# Mutating a nanobody against a DUF493 protein

The target is a DUF493 domain-containing protein from Pseudomonadota, and the binder is a 121-residue nanobody.

Target sequence: MVGPPSPLSFPTDYPVKVVGRPEDGFRARVHSIVLRHAPALDAERVTERPSANGKYVSISYVLVAESRAQIEALIAELQACDGVMMLL

Starting binder: EVQLVESGGGLVQAGGFLRLSCELRGSTFSLYNFAWFRQAPGKEREFVAGMSRNGEYLEFVKGRFTISRDNAKSTVYLQMSSLKPEDTAIYFCARSQPRVLSSIELAYDYWGRGTQVTVSS

Folding the sequences together gives this model.
């Protein structure tokens, strides 16, 4: 088993992109999850783009990560979130 | 005991090709997403390609590397073509819980020991 990813100095800016279908409250669910893990998230650091064919949406967050455990918990919750198709 | 066993690395000349294999032992292969990451000397580990249990995939080395899986052999593959010296790295296989596919290193909970790929000019 290889050790953890490259060392990060915290706090640090941490980009996360969430791709999914913009249906049934998807945006609100993703935002709620991200805000629970990063309550100081600046709204100006959230951007959204539709896919080329308009079928999906990509929501990009640049949050301030305070610890590795915080990011691991965020990723795990996003992976279990209904409507999420990919995390980048 | 769960193990991810990479093989197929080696020394190859630029323009060549290799196929990396990663076998999951001690667990049910078809339930997991798999990915290949690589780490070059002095650089951070980076995502190369991934495939979900449902056949969805991401491939970051556009047009040159292809991921596939064979559930019967409990093996995920990375087919590498048009190799360049910049592809020189240790290639790691990783799996994640049965969740959405991710390029984020922290999404993966089990890692192989890696296989060296060296591309000479």
């Amino acid at each position: 088993m290889v050790g953890p990813p490259s060392p990060l100095s915290f706090p640090t800016d941490y980009p996360v992109k969430v791709v999914g279908r913009p249906e049934d409250g998807f945006r609100a669910r993703v935002h709620s999850i991200v805000l629970r893990h990063a309550p100081a998230l600046d709204a100006e650091r959230v951007t959204e783009r539709p896919s080329a064919n308009g079928k999906y949406v990509s929501i990009s967050y640049v949050l301030v990560a305070e610890s590795r455990a915080q990011i691991e918990a965020l990723i795990a919750e996003l992976q279990a979130c209904d409507g999420v198709m990919m995390l980048l | 005991e769960v193990q991810l066993v990479e093989s197929g690395g080696g020394l190859v000349q630029a323009g060549g090709f290799l196929r990396l294999s990663c076998e999951l032992r001690g667990s049910t292969f078809s339930l997991y997403n798999f990915a290949w990451f690589r780490q070059a000397p002095g650089k951070e580990r980076e995502f190369v390609a991934g495939m979900s249990r449902n056949g969805e995939y991401l491939e970051f080395v556009k047009g040159r590397f292809t991921i596939s899986r064979d559930n019967a052999k409990s093996t995920v593959y990375l087919q590498m073509s048009s190799l360049k010296p910049e592809d020189t790295a240790i290639y790691f296989c990783a799996r994640s819980q049965p969740r959405v596919l991710s390029s984020i290193e922290l999404a993966y909970d089990y890692w192989g020991r890696g296989t060296q790929v060296t591309v000479s000019s």

Numbering runs sequentially along each chain and follows no antibody scheme. All structures and outcomes here come from comparing computer predictions, and none is measured.

The starting design leans mainly on CDR3. Binder L101 and S103 form backbone hydrogen bonds with target L87, in the strand that ends the target chain. Binder R99, V100, I104 and L106 reach the target helix running through I71, I75 and Q79, while L58 in CDR2 rests on target M86 and L88.

Each variant is compared with the template, meaning the best design so far. Mutations are always in the binder.

## L58F/V100M/L106I

L58 covers target M86 and L88, V100 touches target Q79, V84 and M85, and L106 lies against target I71, E72 and I75. Against the template, this variant is predicted to be worse. The model cannot place it reliably. All three side chains stay hydrophobic, so shape may be the problem, though no single mutation can be blamed.

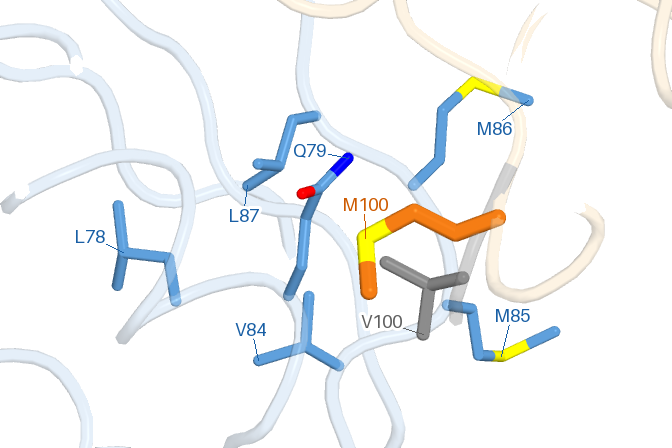
V100M near target Q79, V84 and M85, with the old side chain gray, the new one orange and target residues blue. The close-ups each come from a single predicted structure, whose polar contacts are dashed; the text follows the consensus of the predictions, so the two can differ.

## S102K/L106N

S102 hydrogen-bonds to the backbone of target L87, and L106 meets the target helix. The pair probably leaves the binder holding less tightly, by prediction. No dependable pose emerges. Lysine removes a short hydroxyl side chain and asparagine puts an amide against two isoleucines, either of which could be costly.

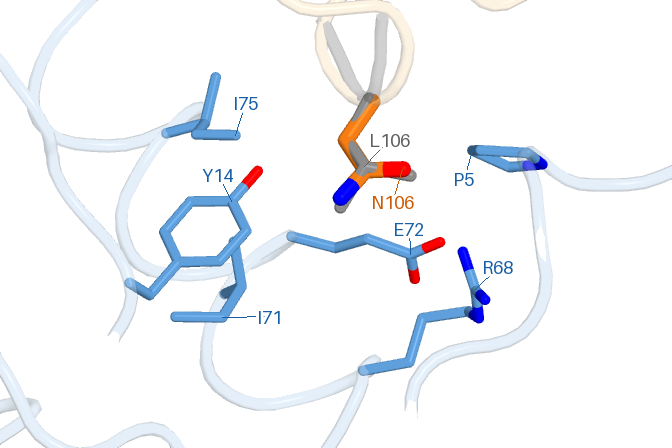
L106N near target I71, E72 and I75, with the variant laid onto the template's pose.

## S102L/I104A

S102 sits beside target L87, and I104 nestles among target I75, L87 and L88. The predicted binding outlook is negative, and the variant's position is uncertain. Leucine cannot make serine's side-chain hydrogen bond, and alanine is probably too small to fill the space between helix and strand.

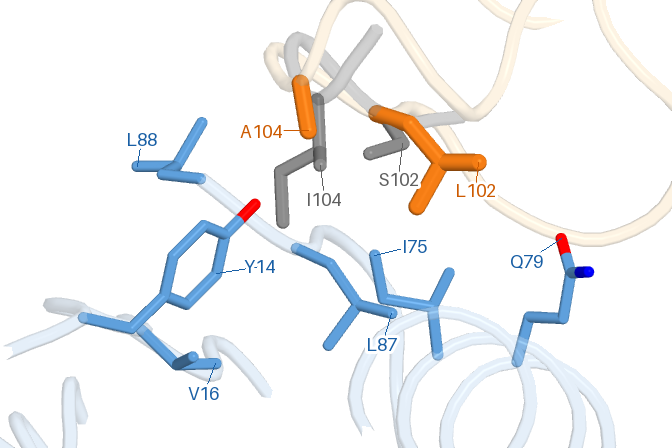
I104A and S102L near target I75, L87 and L88.

## Y57E/I104P

Y57 only grazes target M86, whereas I104 contacts both the target's helix and its strand. In the prediction, this mutant looks like a step backward, with no trustworthy placement. Proline is a plausible cause, since it restricts the backbone beside the strand pairing, but the new charge at 57 may also contribute.

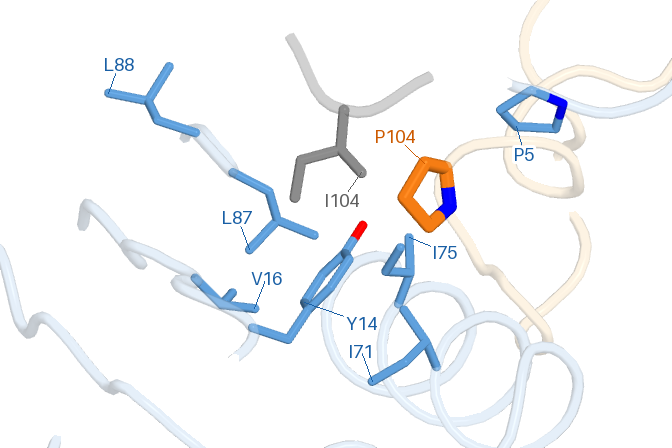
I104P near target I75, L87 and L88, with the variant laid onto the template's pose.

## E56R/V100Y/I104L

E56 brushes target M85, V100 sits against target Q79, V84 and M85, and I104 touches target I75, L87 and L88. In this binder, the combination is predicted to reduce binding. The pose is unresolved. Tyrosine may be too bulky for valine's place, but its effect cannot be separated from the other two.

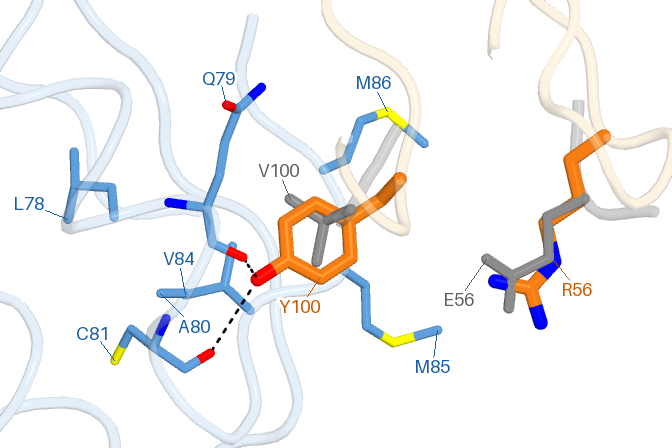
V100Y and E56R near target Q79, V84 and M85.

## R99L/S102G/S103I

R99 lies along target A76 and Q79, while both serines hydrogen-bond to target L87. The variant is expected to bind more weakly than the template, and no convincing complex forms. Glycine drops a hydroxyl and loosens the backbone, while isoleucine adds bulk, so the strand pairing may suffer from both.

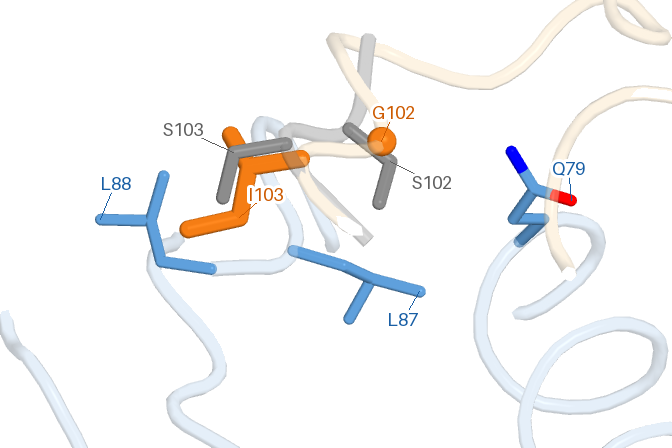
S103I and S102G near target L87 and L88, with the variant laid onto the template's pose.

## L58R/S103F

L58 and S103 both touch target L88, and L58 also covers target M86. Compared with the template, the prediction is worse, with no reliable pose to inspect. A charge on this greasy patch and a ring in serine's small space are both plausible liabilities.

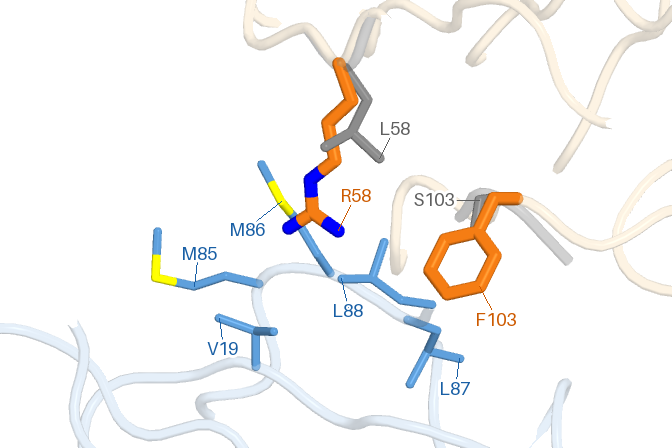
S103F and L58R near target M86, L87 and L88, with the variant laid onto the template's pose.

## L106F/Y110R

L106 contacts target I71, E72 and I75, while Y110, also in CDR3, has no lasting target contact. The model suggests that this pair probably tightens binding, and it becomes the template.

F106 keeps leucine's partners and adds target R68. Elsewhere, binder R99 gains a salt bridge to target D82 and binder L101 pairs with the backbone of target M85, although binder V100 loses its hydrogen bond to target Q79. R110 stays off the target. The ring's wider coverage may help, but so may the rearranged loop.

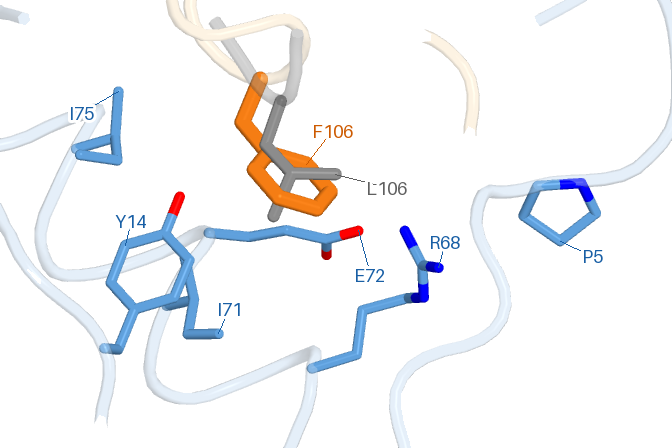
L106F near target R68, I71, E72 and I75.

## R99S/F106H

R99 now bonds to target D82 and the backbone of target A80 and C81, and F106 spreads across the target helix. The computed outlook for binding is unfavorable. S99 bonds only to the backbone of target Q79. H106 hydrogen-bonds to target Y14 but keeps only I71 among its helix partners. These new bonds apparently do not repay the lost salt bridge and hydrophobic coverage.

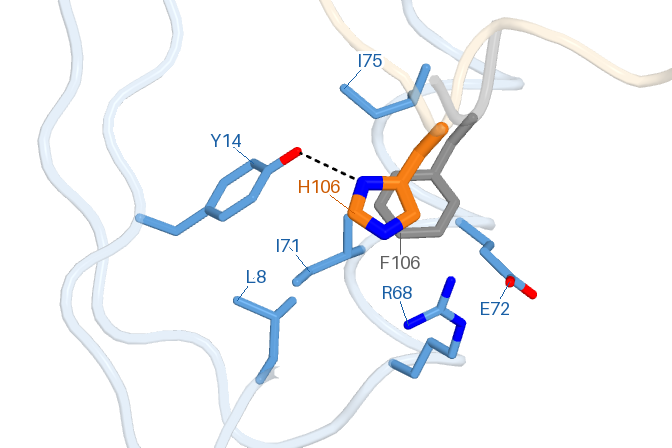
F106H near target Y14, R68, I71 and I75.

## L101Y/S103P

L101 pairs backbone to backbone with target M85 and L87, and S103 does so with target L87. As modelled, this mutant looks like a large step backward, and it finds no credible pose. Proline lacks the amide hydrogen used in strand pairing, which makes it the likelier culprit, though tyrosine is not cleared.

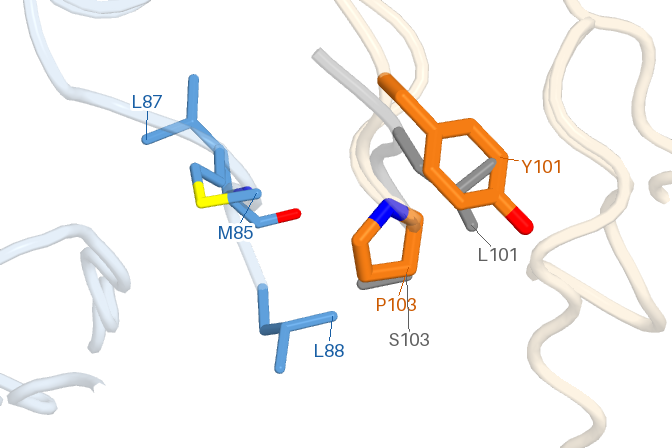
L101Y and S103P near target M85, L87 and L88, with the variant laid onto the template's pose.

## S102T/I104L/F106L

S102 bonds to target L87, I104 touches target I75, L87 and L88, and F106 covers the target helix from R68 to I75. Here the combination is predicted to boost binding, and all three mutations carry forward.

T102 preserves the hydroxyl bond. L104 reaches target V16 alongside I75 and L88, and the restored L106 now meets target Y14, R68 and I71. Binder V100 regains its bond to target Q79 as binder R99 gives up its salt bridge. The leucines may fit better between the target's helix and strands. I104L also appeared in a losing variant, so its companions evidently matter.

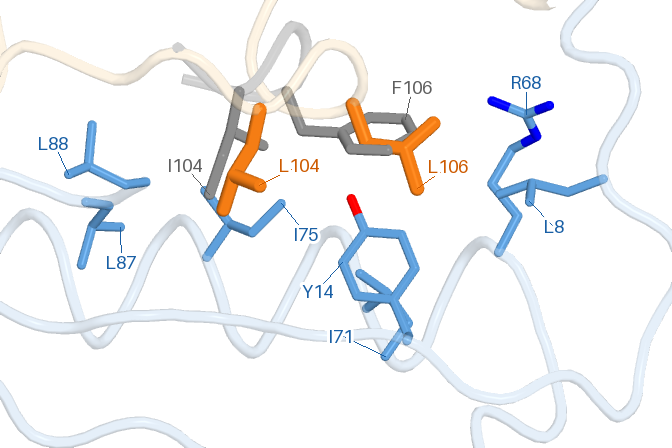
F106L and I104L near target Y14, I71, I75 and L88.

## L58S/R99T/S103A

L58 touches target M86, R99 touches target Q79, and S103 pairs with target L87. The variant is expected to show much weaker binding than the template. Yet S58 still meets target M86, T99 adds a hydrogen bond to target Q79, and A103 keeps its pairing and touches target L88. The contacts do not explain the drop.

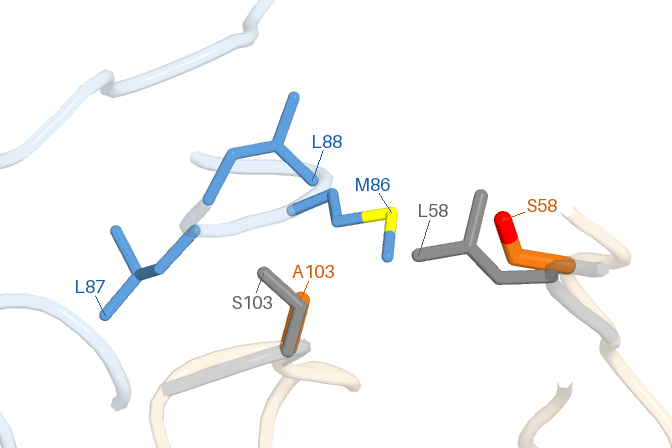
S103A and L58S near target M86, L87 and L88.

## L58I/L101M

L58 rests on target M86, and L101 bonds through its backbone to target L87. Against the template, this variant is predicted to be better, and it takes over as template. I58 touches target L88 as well as M86, while M101 retains the backbone bond. Fuller coverage of the strand's hydrophobic side chains may explain the gain, though neither mutation is tested alone.

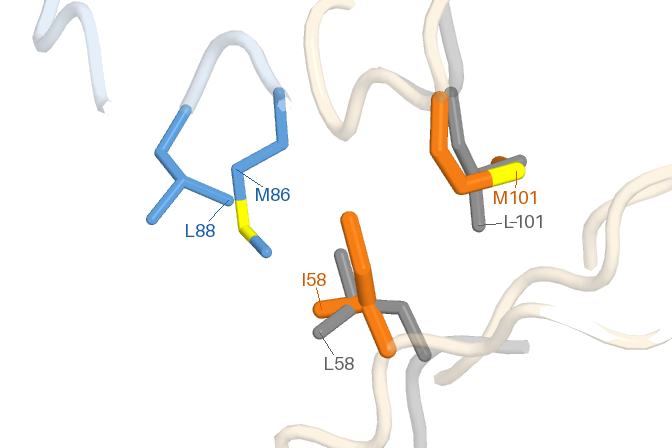
L101M and L58I near target M86 and L88.

## L31G/M101L/S103V

L31, in CDR1, makes no persistent target contact, while M101 and S103 both pair with target L87. The predicted result is probably a much looser hold. G31 remains off the target and V103 keeps serine's contacts, but L101 now only skims the strand and binder I58 loses target L88. Valine's branched side chain may nudge the neighboring contacts out of position.

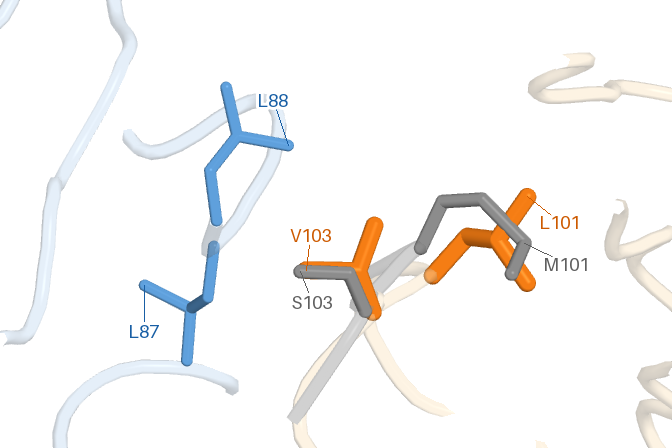
S103V and M101L near target L87 and L88.

## Y57A/E105G

Y57 has no regular target partner in this template, whereas E105 hydrogen-bonds to both the side chain and backbone of target S6. The binding outlook is predicted to be negative. Neither new residue engages the target, and binder I58 slips off target L88. Losing the link to the target's N-terminal loop is a likely cause.

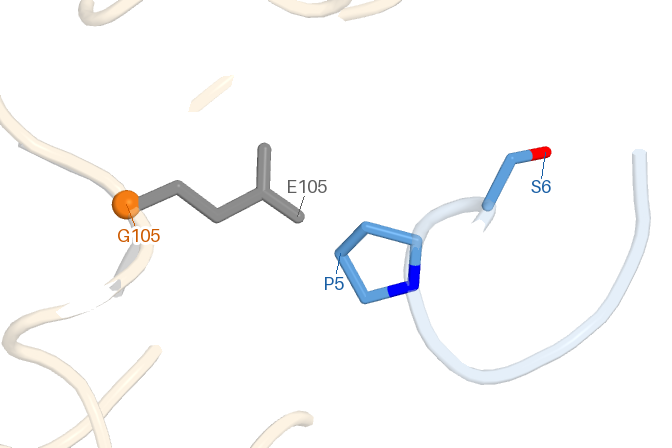
E105G near target P5 and S6.

## S103V/E105G

S103 contacts target L87 and L88, and E105 holds target S6. In the model, this mutant looks like a major setback. V103 stays paired, but G105 loses the target loop, and binder I58 and framework F60 both leave target L88. The fall exceeds that of Y57A/E105G, suggesting that valine adds a cost of its own.

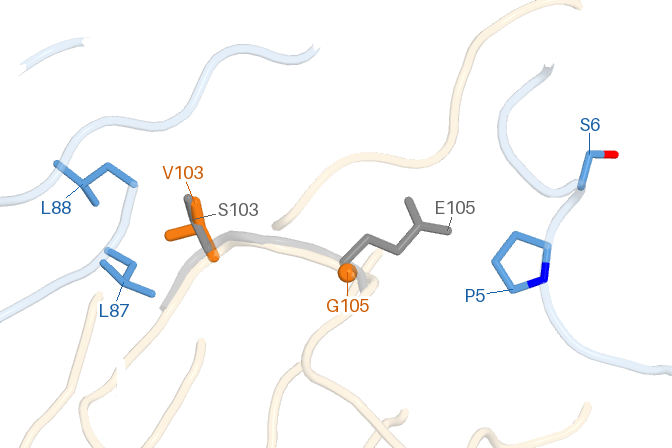
S103V and E105G near target S6, L87 and L88.

## N54E/E105G

N54, in CDR2, has no consistent target contact, and E105 bonds to target S6. In this binder, the pair is expected to reduce binding. E54 makes no contact either, and the bonds to target S6 vanish. E105G now loses with each partner tried, which strengthens the inference that the glutamate contributes.

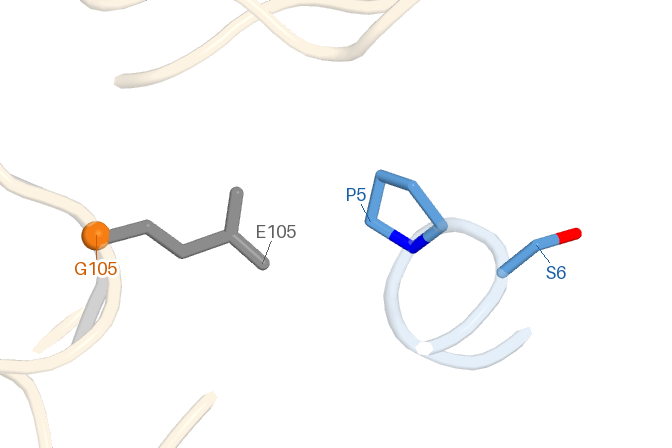
E105G beside target P5 and S6.

## E56G/S103V/R110Y

E56 and R110 have no stable target contacts, while S103 lies against target L87 and L88. This variant is expected to bind far more weakly than the template. G56 and Y110 stay off the target and V103 keeps its pairing, but binder I58 and F60 lose target L88, and binder L104 loses target V16. Every S103V variant loosens the packing around target L88, which points toward the valine.

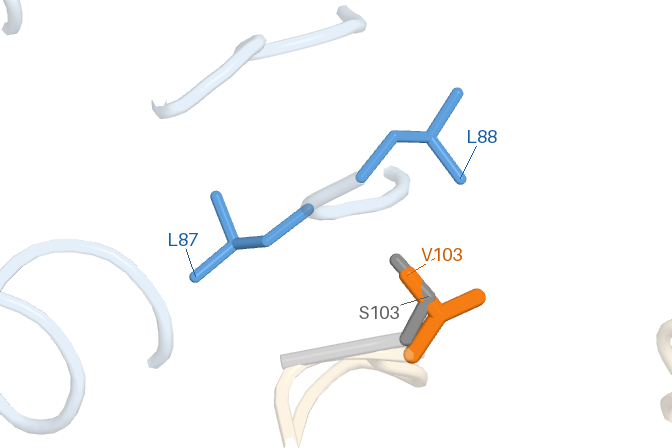
S103V near target L87 and L88.

## S103Y/A107F

S103 pairs with the target strand, and A107 lightly touches target I75 and Q79. Relative to the template, the prediction is far worse. The binder adopts a different pose, with Y103 against target P4 and Y14, and F107 against target E72, I75 and A76. The original arrangement probably cannot accommodate both rings, and position 103 gives up its strand pairing.

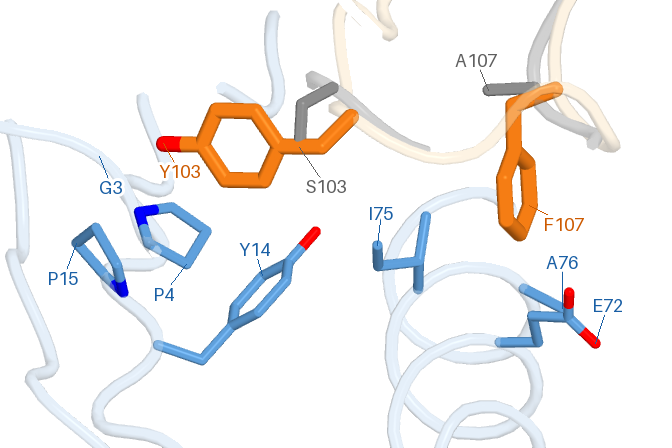
S103Y and A107F near target P4, Y14, E72, I75 and A76, with the template laid onto the variant's pose.

## The final design

The best design overall is the template reached with L58I/L101M. It differs from the start by L58I/L101M/S102T/I104L/Y110R and is predicted to bind far better, although the modelled interface is only moderately confident.

Final binder: EVQLVESGGGLVQAGGFLRLSCELRGSTFSLYNFAWFRQAPGKEREFVAGMSRNGEYIEFVKGRFTISRDNAKSTVYLQMSSLKPEDTAIYFCARSQPRVMTSLELAYDRWGRGTQVTVSS

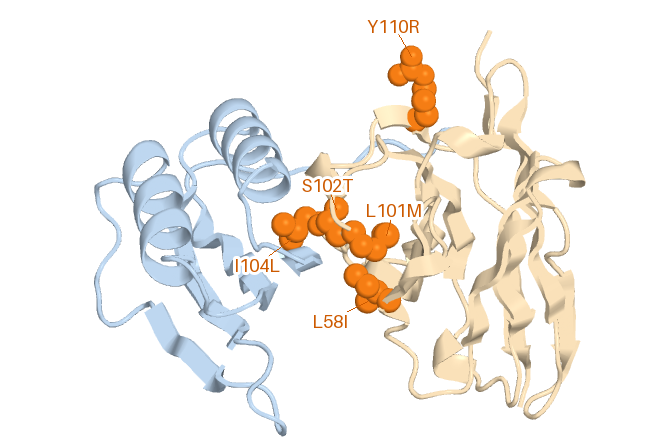
The whole final complex, with the target pale blue, the binder pale orange and side chains that differ from the start as orange spheres.

## What this target wants

The predictions favor a CDR3 that pairs with the target's last strand at L87, through the backbones of binder 101 and 103 and a small hydroxyl side chain, threonine or serine, at 102. Serine is the preferred residue at 103. Every variant replacing it loses, even with alanine, although each carries other mutations too.

Around that pairing, the predictions favor well-fitted hydrophobic side chains on the binder: valine at 100 against target Q79 and V84 to M86, leucine at 104 among target V16, I75 and L88, leucine or phenylalanine at 106 over target I71, and isoleucine at 58 on target M86 and L88. At the edges, they favor keeping binder E105 for target S6 and binder R99 beside target Q79.

The changes to avoid, as far as these combined mutations show, are proline at 103 or 104, extra bulk at 100 or 103, polar residues at 58 or 106, and loss of the side chain at 105.